A tryptophan flanked by a tyrosine and a pair of glutamates marks the strand at the center of this site on the target, a DUF481 domain-containing protein from Flammeovirga. The binder is a nanobody, numbered sequentially rather than by an antibody scheme. All structures and outcomes here are computed predictions, and none has been confirmed by experiment.

Target: MRYLLLLITIFYSYHLQAQILNVEKARLDQGDSVHWVGNIALNYRLINQQIRTQGGGLKTNFARVGKVNDLVLISDLSFLNSEGFDLLQNGFIHGRIEFLKNRKISYEVFSQLQYDQVKGMNERFLIGGNFRYNPIDNDTDHLAIGLGSFYENENWYWEEVTDNETIVTKAQPSIARWNLYITYRSDISDHVFFNFTTYFQSKYSTMDAYRISTVANLNFKISKKLYFNNNFTLWYENQPYVPIDKLNYTIINGIGYNF

Starting binder: EVQLVESGGGVVQPGGSLRLSCAASGFTFGSYSLYWYRQAAGIERELIASITSRGSPFYVDSVKGRFTISRDNSENTMYLQMNSLRAEDTGLYYCASADASNYSRRRRRLDYWGQGTLVTVSS

Modelled complex:
């Protein structure tokens, strides 16, 4: 039981990181040929014991690698419900087109649909564009810096519940934000892979209303049979719309052995 | 037994300031999120400010920039500094608390309430 749960955790973490890395690596390793690359994973579970629990998820990573343009579609949707209680309800769908990718400066347009019930975000829709500067782009390292803006439409909902009443906090902002990002990917060696992306997204009208979003992965192939994967995600919002913590993060570490 | 006791209410002119206190006993104060609610006559009770167990404050738009929430875990006390008071701020102010572990489903059960302290803003 203990080792099976450890293997499941590590396999899940490695699978997610491999999906993202596969799409980006295929885009960077391919020459002039136009092609599709990607994967899709779907799961469902139903546990009907003393408590009924059902859950599932969908993960996709697709890219159309063109000569001067790339199309990327990424999805990660999850739900978990137990006896009418939502234990996990989060996900996103992200679409992006990068134009003039062979130039030092390229541009991109993007759209995203997102939800995160744990923090009270019922939905977030955004659409925008960036200019992308690629100061490092070689066989092992890729550094990009992006600057642009997007328009977003959000729905936030939160409750405080007593025996006698439910007190609701809600907001439906529709705003534009500056979007600054840095992304770095490195094949440090045949055994060590690193990627990192961080976003700074500030409201046009005030610089004291901002969000920081970060994803980082550090993966070790310690041997042909032994691996160690690390994932870090962070969301910081200095002025939340609902009464939640400003800082939210996830750290996932896994170690696995193939025999 | 659990108690939340508010104090610091009173009568003040528009533009004035008050500091409310909520003294807590009977539970592990540092592990709870804390809340200030306001109830004006004929209106349902409304959230005005909160502070999480990790110290993150939240304010509704009508008080943002005028009110400051804080907590002192060594004294088991929460505070609300109210500046630039308006007639619309008149009401009965309650403190409340919730176990921080209950926030994970976009909702939180408020475990305990105080009796309230009256704030009157009139010229």
């Amino acid at each position: 039981m203990r080792y099976l749960l450890l293997l499941i955790t590590i396999f899940y973490s490695y699978h997610l990181q491999a999906q993202i890395l596969n799409v980006e690596k295929a885009r960077l390793d391919q020459g002039d040929s136009v092609h599709w690359v990607g994967n899709i994973a779907l799961n469902y579970r139903l546990i009907n014991q003393q408590i009924r629990t059902q859950g599932g998820g969908l993960k996709t990573n697709f890219a159309r690698v063109g000569k001067v343009n790339d199309l990327v579609l990424i999805s990660d949707l999850s739900f978990l419900n137990s006896e009418g209680f939502d234990l996990l309800q989060n996900g996103f769908i992200h679409g992006r087109i990068e134009f003039l990718k062979n130039r030092k400066i390229s541009y991109e347009v993007f759209s995203q649909l997102q939800y995160d019930q744990v923090k009270g975000m019922n939905e977030r829709f955004l659409i925008g564009g960036n200019f992308r500067y690629n100061p490092i782009d070689n066989d092992t390292d890729h550094l990009a810096i992006g600057l642009g803006s997007f328009y977003e439409n959000e729905n936030w909902y939160w409750e405080e519940v007593t025996d006698n009443e439910t007190i609701v906090t809600k907001a439906q902002p529709s705003i534009a934000r500056w979007n600054l990002y840095i992304t770095y990917r490195s094949d440090i060696s045949d055994h060590v892979f690193f990627n990192f992306t961080t976003y700074f997204q500030s409201k046009y009208s005030t610089m004291d209303a901002y969000r920081i979003s970060t994803v980082a992965n550090l993966n070790f192939k310690i041997s042909k049979k032994l691996y160690f994967n690390n994932n870090f995600t962070l969301w910081y919002e200095n002025q939340p719309y609902v009464p939640i913590d400003k800082l939210n993060y996830t750290i996932i570490n896994g170690i696995g052995y193939n025999f | 037994e659990v108690q939340l006791v508010e104090s610091g209410g009173g009568v003040v002119q528009p533009g004035g300031s008050l500091r409310l206190s909520c003294a807590a006993s009977g539970f592990t104060f540092g592990s709870y999120s804390l809340y200030w609610y306001r109830q004006a006559a004929g209106i349902e009770r409304e959230l005005i400010a909160s502070i999480t167990s990790r110290g993150s404050p939240f304010y509704v738009d009508s008080v943002k920039g005028r009110f400051t929430i804080s907590r002192d875990n060594s004294e088991n006390t929460m505070y609300l500094q109210m500046n630039s008071l308006r007639a619309e701020d008149t009401g009965l102010y309650y403190c409340a608390s919730a176990d921080a572990s209950n926030y994970s489903r976009r909702r939180r059960r408020l475990d305990y309430w105080g009796q309230g302290t009256l704030v009157t803003v009139s010229s």

At the start, the binder's CDR3 pairs backbone to backbone with the strand carrying target W158, while CDR2 lies against the target loop from P240 to K246. Each mutant is made from the incumbent, the best design so far, and compared with it.

## Mutant 1

Y35F, S56V, F58R and S104H together rank far lower than the starting design. In the incumbent, Y35 rests on target E160, S56 hydrogen-bonds to target D245 and K246, F58 covers target T169 and P240 to P243, and S104 grazes target V118. The mutant has no reliable pose. Placing arginine on a largely nonpolar patch is a plausible cause, but the edits cannot be separated.

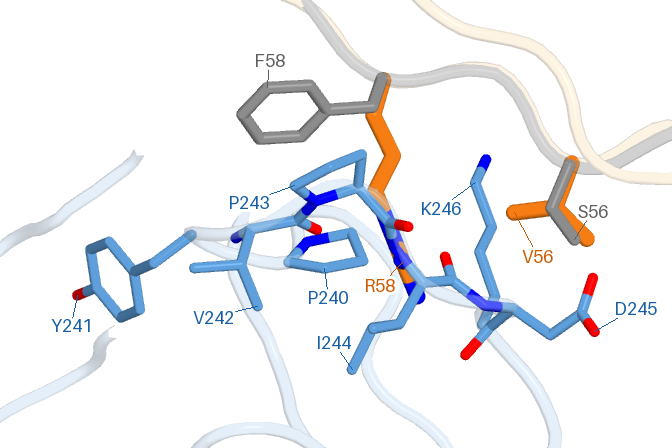
F58R and S56V laid onto the incumbent's pose, with old side chains gray, new ones orange and target P240 to K246 blue. In every panel, a dashed line is a polar contact in that particular model; the text follows the consensus of the predictions, so the two can differ.

## Mutant 2

F58M, in CDR2, ranks level with the incumbent and is not kept. Methionine still lies against target Y241, V242 and P243 but loses the ring's reach to T169 and P240. Binder T52 gains contact with target I244, which may offset the loss.

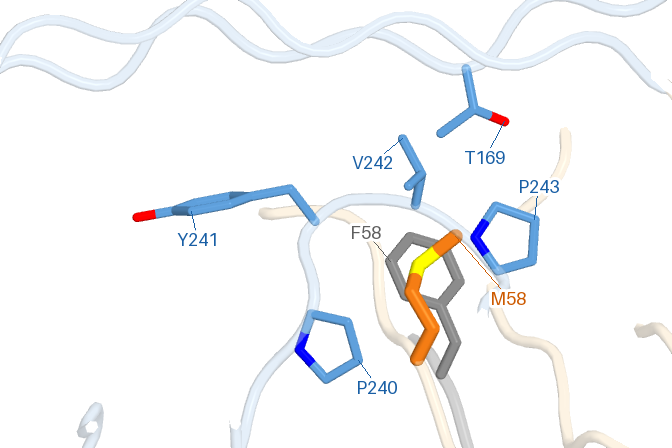
F58M beside target T169 and P240 to P243.

## Mutant 3

On its own, L110W ranks far lower. The CDR3 leucine sits against target E160 and T162 while its backbone bonds to that of target V161. With tryptophan, the binder cannot be placed with confidence, suggesting that the bulky ring interferes with this strand pairing.

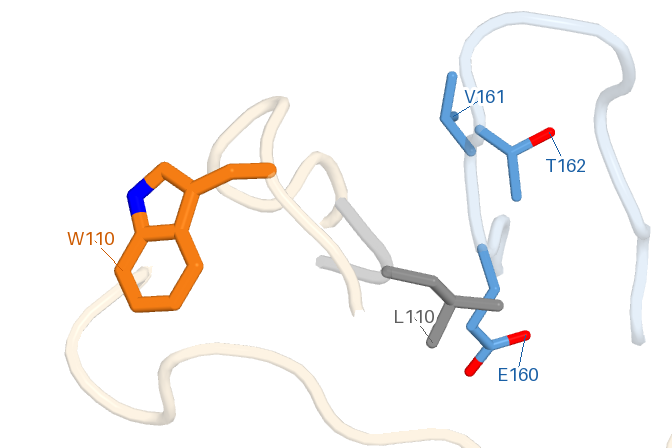
L110W laid onto the incumbent's pose near target E160, V161 and T162.

## Mutant 4

Pairing S56L with R108Y also ranks far lower. Binder S56 hydrogen-bonds to target D245, which a leucine side chain cannot do, and binder R108 pairs through its backbone with target E159 and V161. Tyrosine could keep those backbone bonds in principle, but no dependable pose emerges to show which edit does the harm.

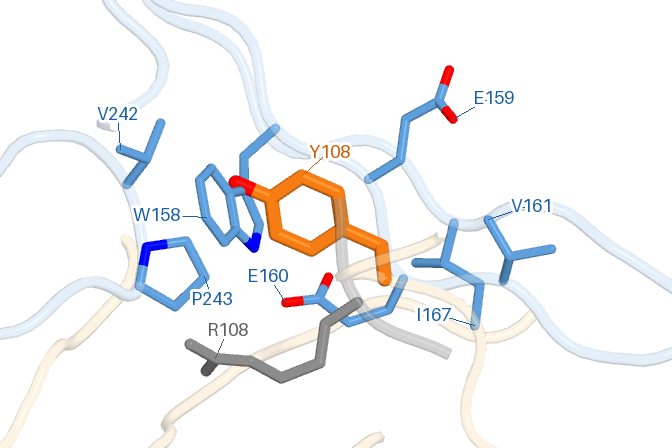
R108Y laid onto the incumbent's pose near target W158 to V161 and P243.

## Mutant 5

With S56K, R105S, R107K and R109K, the design ranks far lower. Besides the CDR2 serine, these edits replace arginines that face acidic residues: R105 touches target D86, while R107 and R109 form salt bridges with target E159 and D163. Lysine preserves the charge at 107 and 109, yet the binder's placement becomes uncertain, and the cause is unresolved.

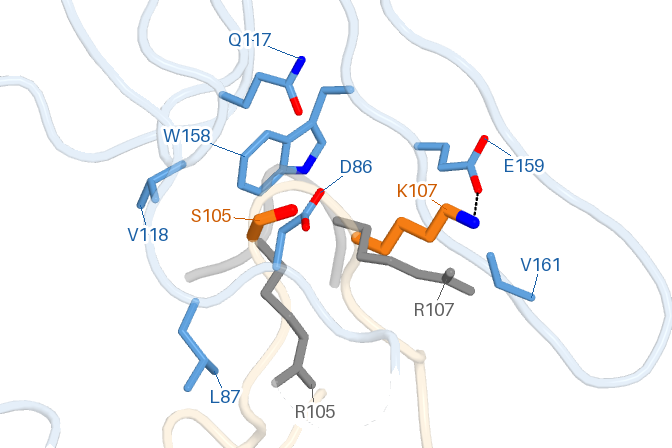
R105S and R107K with target D86, Q117, E159 and V161.

## Mutant 6

S56R plus R107K ranks far lower too. The incumbent holds S56 against target D245 and K246, and R107 against target E159 and V161, whereas the mutant gives no trustworthy pose. Arginine at 56 might seem suited to the target's aspartate, but it may be too long or be repelled by the adjacent lysine. Neither edit is isolated.

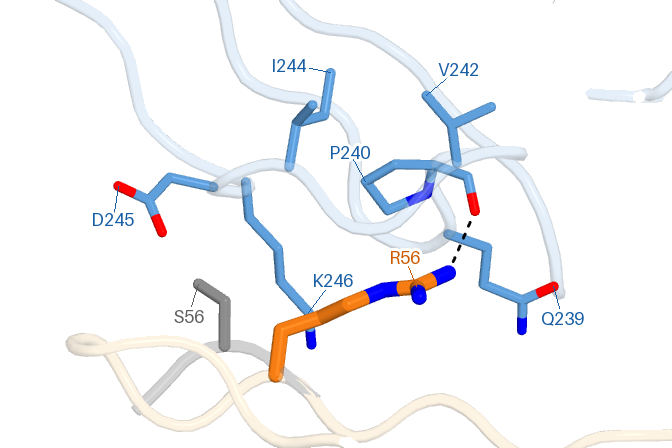
S56R near target I244, D245 and K246.

## Mutant 7

S56D, Y103R, S104D and R109E leave the rank about unchanged, so the starting design stays. Binder D56 keeps the hydrogen bond to the backbone of target K246, despite the like charge of target D245 nearby. Small size may therefore matter more than charge here. Position 103 leaves target W158, 109 loses its salt bridge to target D163, P57 comes off target K246, and D104 only brushes target F85, all at no evident net cost.

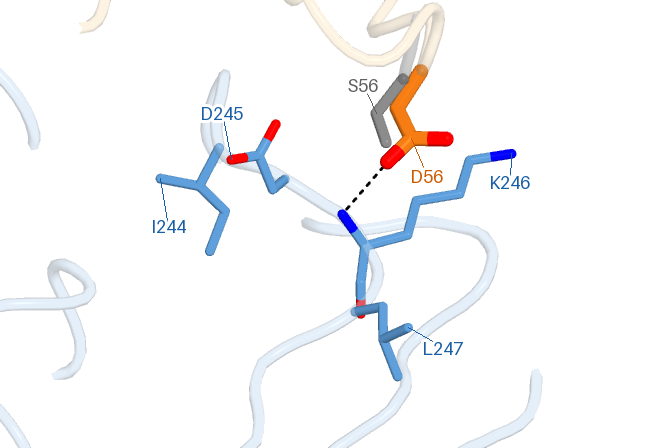
S56D beside target I244 to L247.

## Mutant 8

The CDR3 edits S101A, R106G, R109P and L110I rank lower. In the incumbent, S101 has no steady partner, but R106 lies along target Y157 and W158 and hydrogen-bonds to target N122, and R109 and L110 also meet the target. The new contacts cannot be read reliably. Glycine removes a side chain and proline restricts the backbone, so either could unsettle the strand pairing.

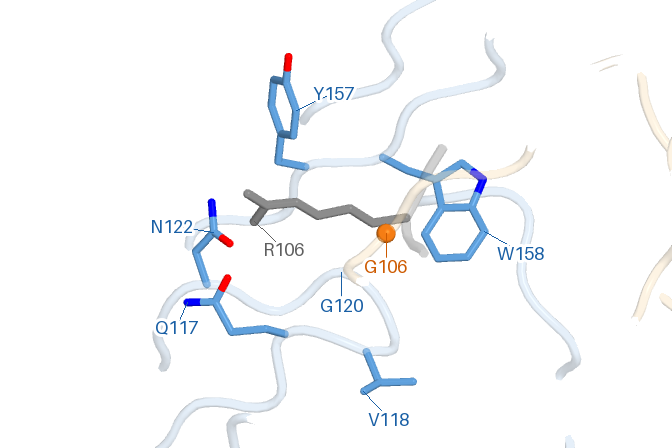
R106G among target Q117, N122, Y157 and W158.

## Mutant 9

P57E ranks higher and becomes the incumbent. The CDR2 proline rests on target K246, whereas glutamate only skims target P240 and K246, so direct contacts do not explain the gain. A negative charge near the lysine, or a less constrained loop, may be responsible.

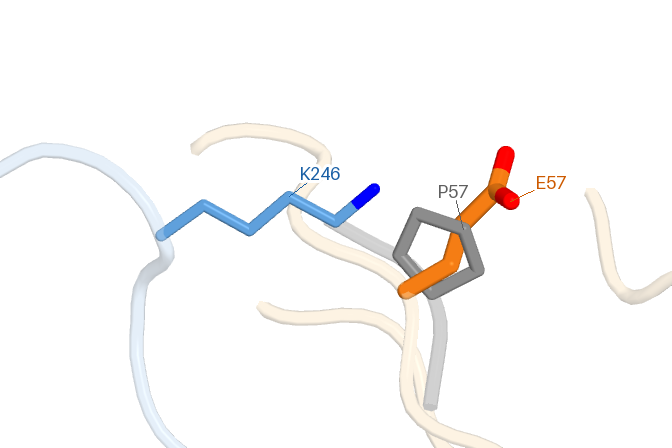
P57E next to target K246.

## Mutant 10

Adding Y103Q and L110I moves the design higher, and both edits are carried forward. Y103 only grazes target D245 in the incumbent, while Q103 settles on target W158. Isoleucine keeps leucine's contacts with target E160, V161 and T162. Elsewhere, binder E57 gains a salt bridge to target K246, and binder W113 leaves target I167. The new packing and charge pairing may both help, but neither edit can take the credit alone.

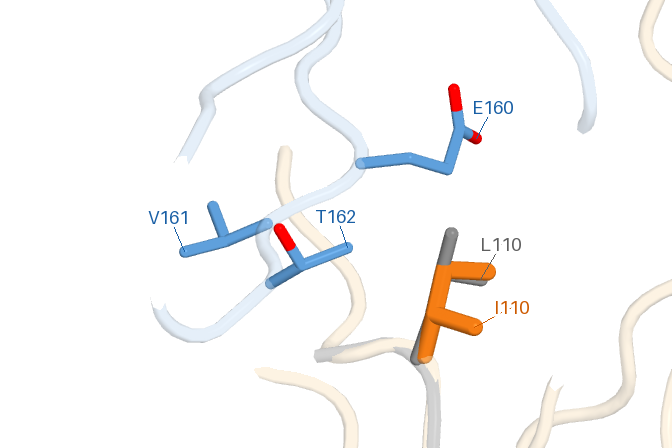
L110I against target E160, V161 and T162.

## Mutant 11

Y32N, E57P, S104Y and I110Y rank far lower as a set. Binder Y32 and S104 have little contact to lose, but proline at 57 cannot keep the salt bridge to target K246, and tyrosine at 110 puts a ring where isoleucine meets target E160 and T162. No convincing pose results. The parallel with L110W points to bulk at 110, without proving it.

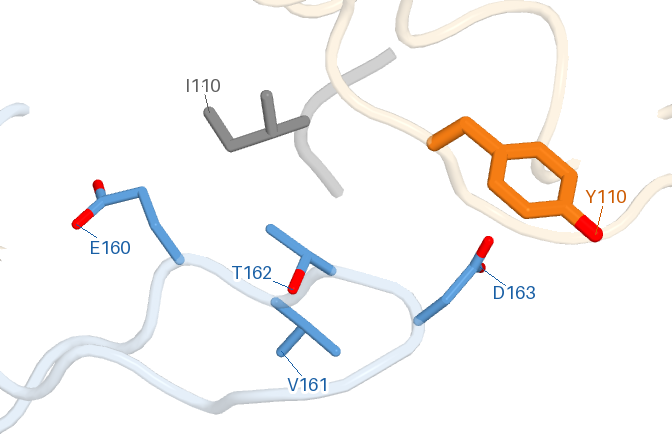
I110Y laid onto the incumbent's pose near target E160 to D163.

## Mutant 12

The mutant carrying Q103Y and S104Y ranks lower. Tyrosine at 103 rests on target W158 as glutamine does, and position 104 trades a glancing touch on that residue for packing against target L87. These contacts do not account for the drop, and they show that added packing need not raise the rank.

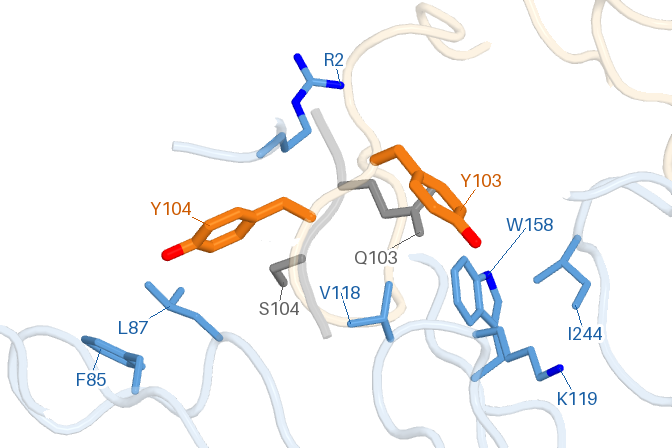
Q103Y and S104Y with target L87, V118 and W158.

## Mutant 13

S31D, Y35V, S104T and R105I rank higher together and form the new incumbent. R105 touches target D86 and Q117, with a salt bridge to the former. Isoleucine gives up that bridge but extends the packing to target L87, L88 and V118, a nonpolar patch that plausibly suits it.

In CDR1, the smaller V35 nearly leaves target E160, which binder Y37 now hydrogen-bonds and binder L47 touches. Binder R108 gains contact with target W158, while R106 loses its bond to target N122. Binder D31 has no steady contact and T104 only faint ones. Positions 105 and 35 look the likeliest contributors, though neither is tested alone.

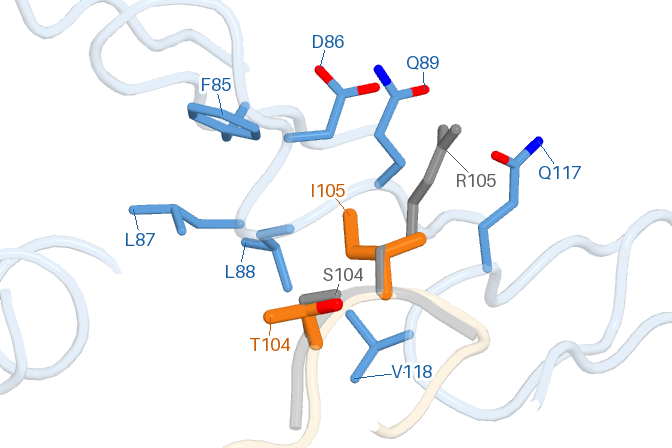
R105I and S104T near target D86, L87, L88, Q117 and V118.

## Mutant 14

Combining T52R with F58G sends the rank far lower. T52 fits against target I244 and hydrogen-bonds to target D245, and F58 spans target T169 and P240 to P243. The mutant has no well-defined placement. Glycine removes the ring entirely and arginine may crowd the loop, so either could undo the CDR2 contact.

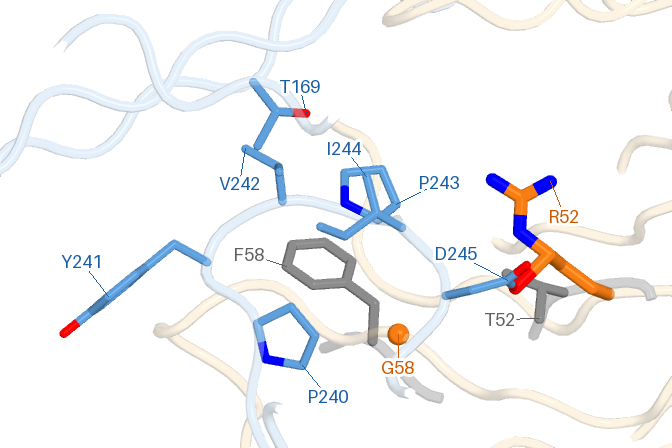
T52R and F58G with target T169 and P240 to D245.

## Mutant 15

R54K, I105T, R106K and R107K roughly tie with the incumbent and are not adopted. K54 keeps the salt bridge to target D245. T105 gives up the nonpolar patch but hydrogen-bonds to the backbone of target D86. K106 leaves target Y157 and W158, bonds to target Q117 and N122, and stays paired with the backbone of target E159. K107 touches that glutamate without a salt bridge. The new polar contacts may balance the losses.

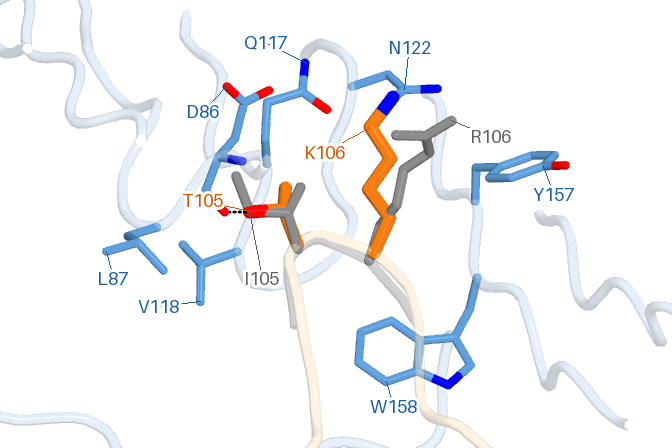
R106K and I105T among target D86, Q117, N122, Y157 and W158.

## Mutant 16

F58L ranks lower. Leucine holds target Y241, V242 and P243 but misses T169 and P240, and binder L47 comes away from target E160. Methionine has the same reduced footprint at no clear cost in mutant 2, so lost reach alone is not the explanation. Leucine's branched shape or the changed background may matter.

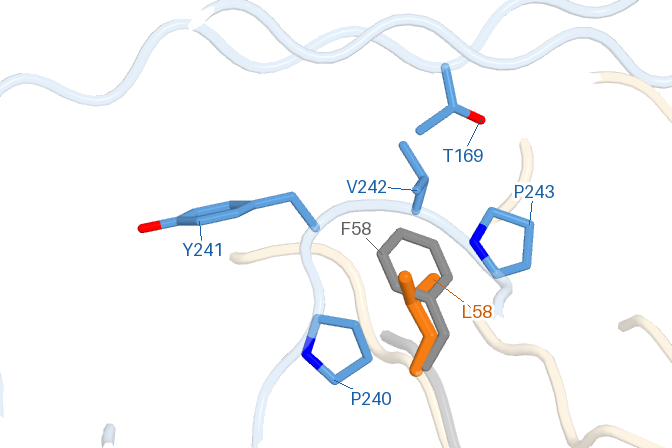
F58L beside target T169 and P240 to P243.

## The final design

Mutant 13 is the best design overall. It carries S31D, Y35V, P57E, Y103Q, S104T, R105I and L110I, ranks far higher than the start, and has a confidently predicted interface.

Final binder: EVQLVESGGGVVQPGGSLRLSCAASGFTFGDYSLVWYRQAAGIERELIASITSRGSEFYVDSVKGRFTISRDNSENTMYLQMNSLRAEDTGLYYCASADASNQTIRRRRIDYWGQGTLVTVSS

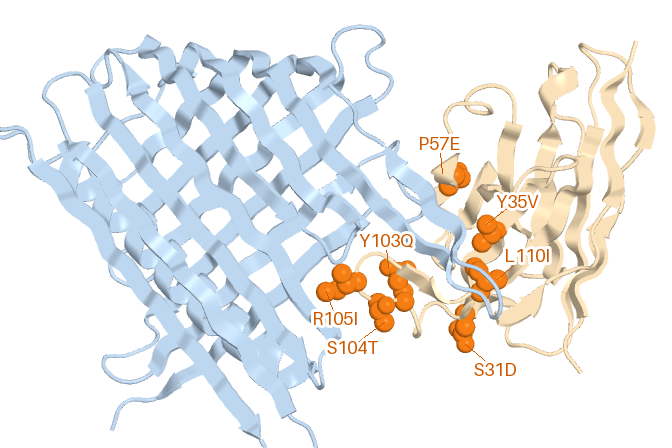
The final complex, with the target pale blue, the binder pale orange and side chains that differ from the start as orange spheres.

## What the target wants

The predictions favor a CDR3 whose backbone at 106, 108 and 110 pairs with target E159 and V161. Position 110 suits leucine or isoleucine. The best design also places isoleucine at 105 on the patch around target L87, glutamine at 103 on target W158, and arginines at 107 and 108 against target E159 and E160. Threonine at 105 with lysines at 54, 106 and 107 does about as well.

In CDR2, the predictions favor phenylalanine at 58, with methionine level in the starting background, and glutamate at 57 near target K246. Small hydrogen-bonding residues at 52 and 56 and a positive charge at 54 surround target D245.

The clearest things to avoid are tryptophan at 110 and, less severely, leucine at 58. Tyrosine at 110 or 104, glycine or arginine at 58, arginine at 52, nonpolar or long basic residues at 56, and glycine or proline in the paired stretch also appear only in lower-ranked mutants, though always alongside other edits.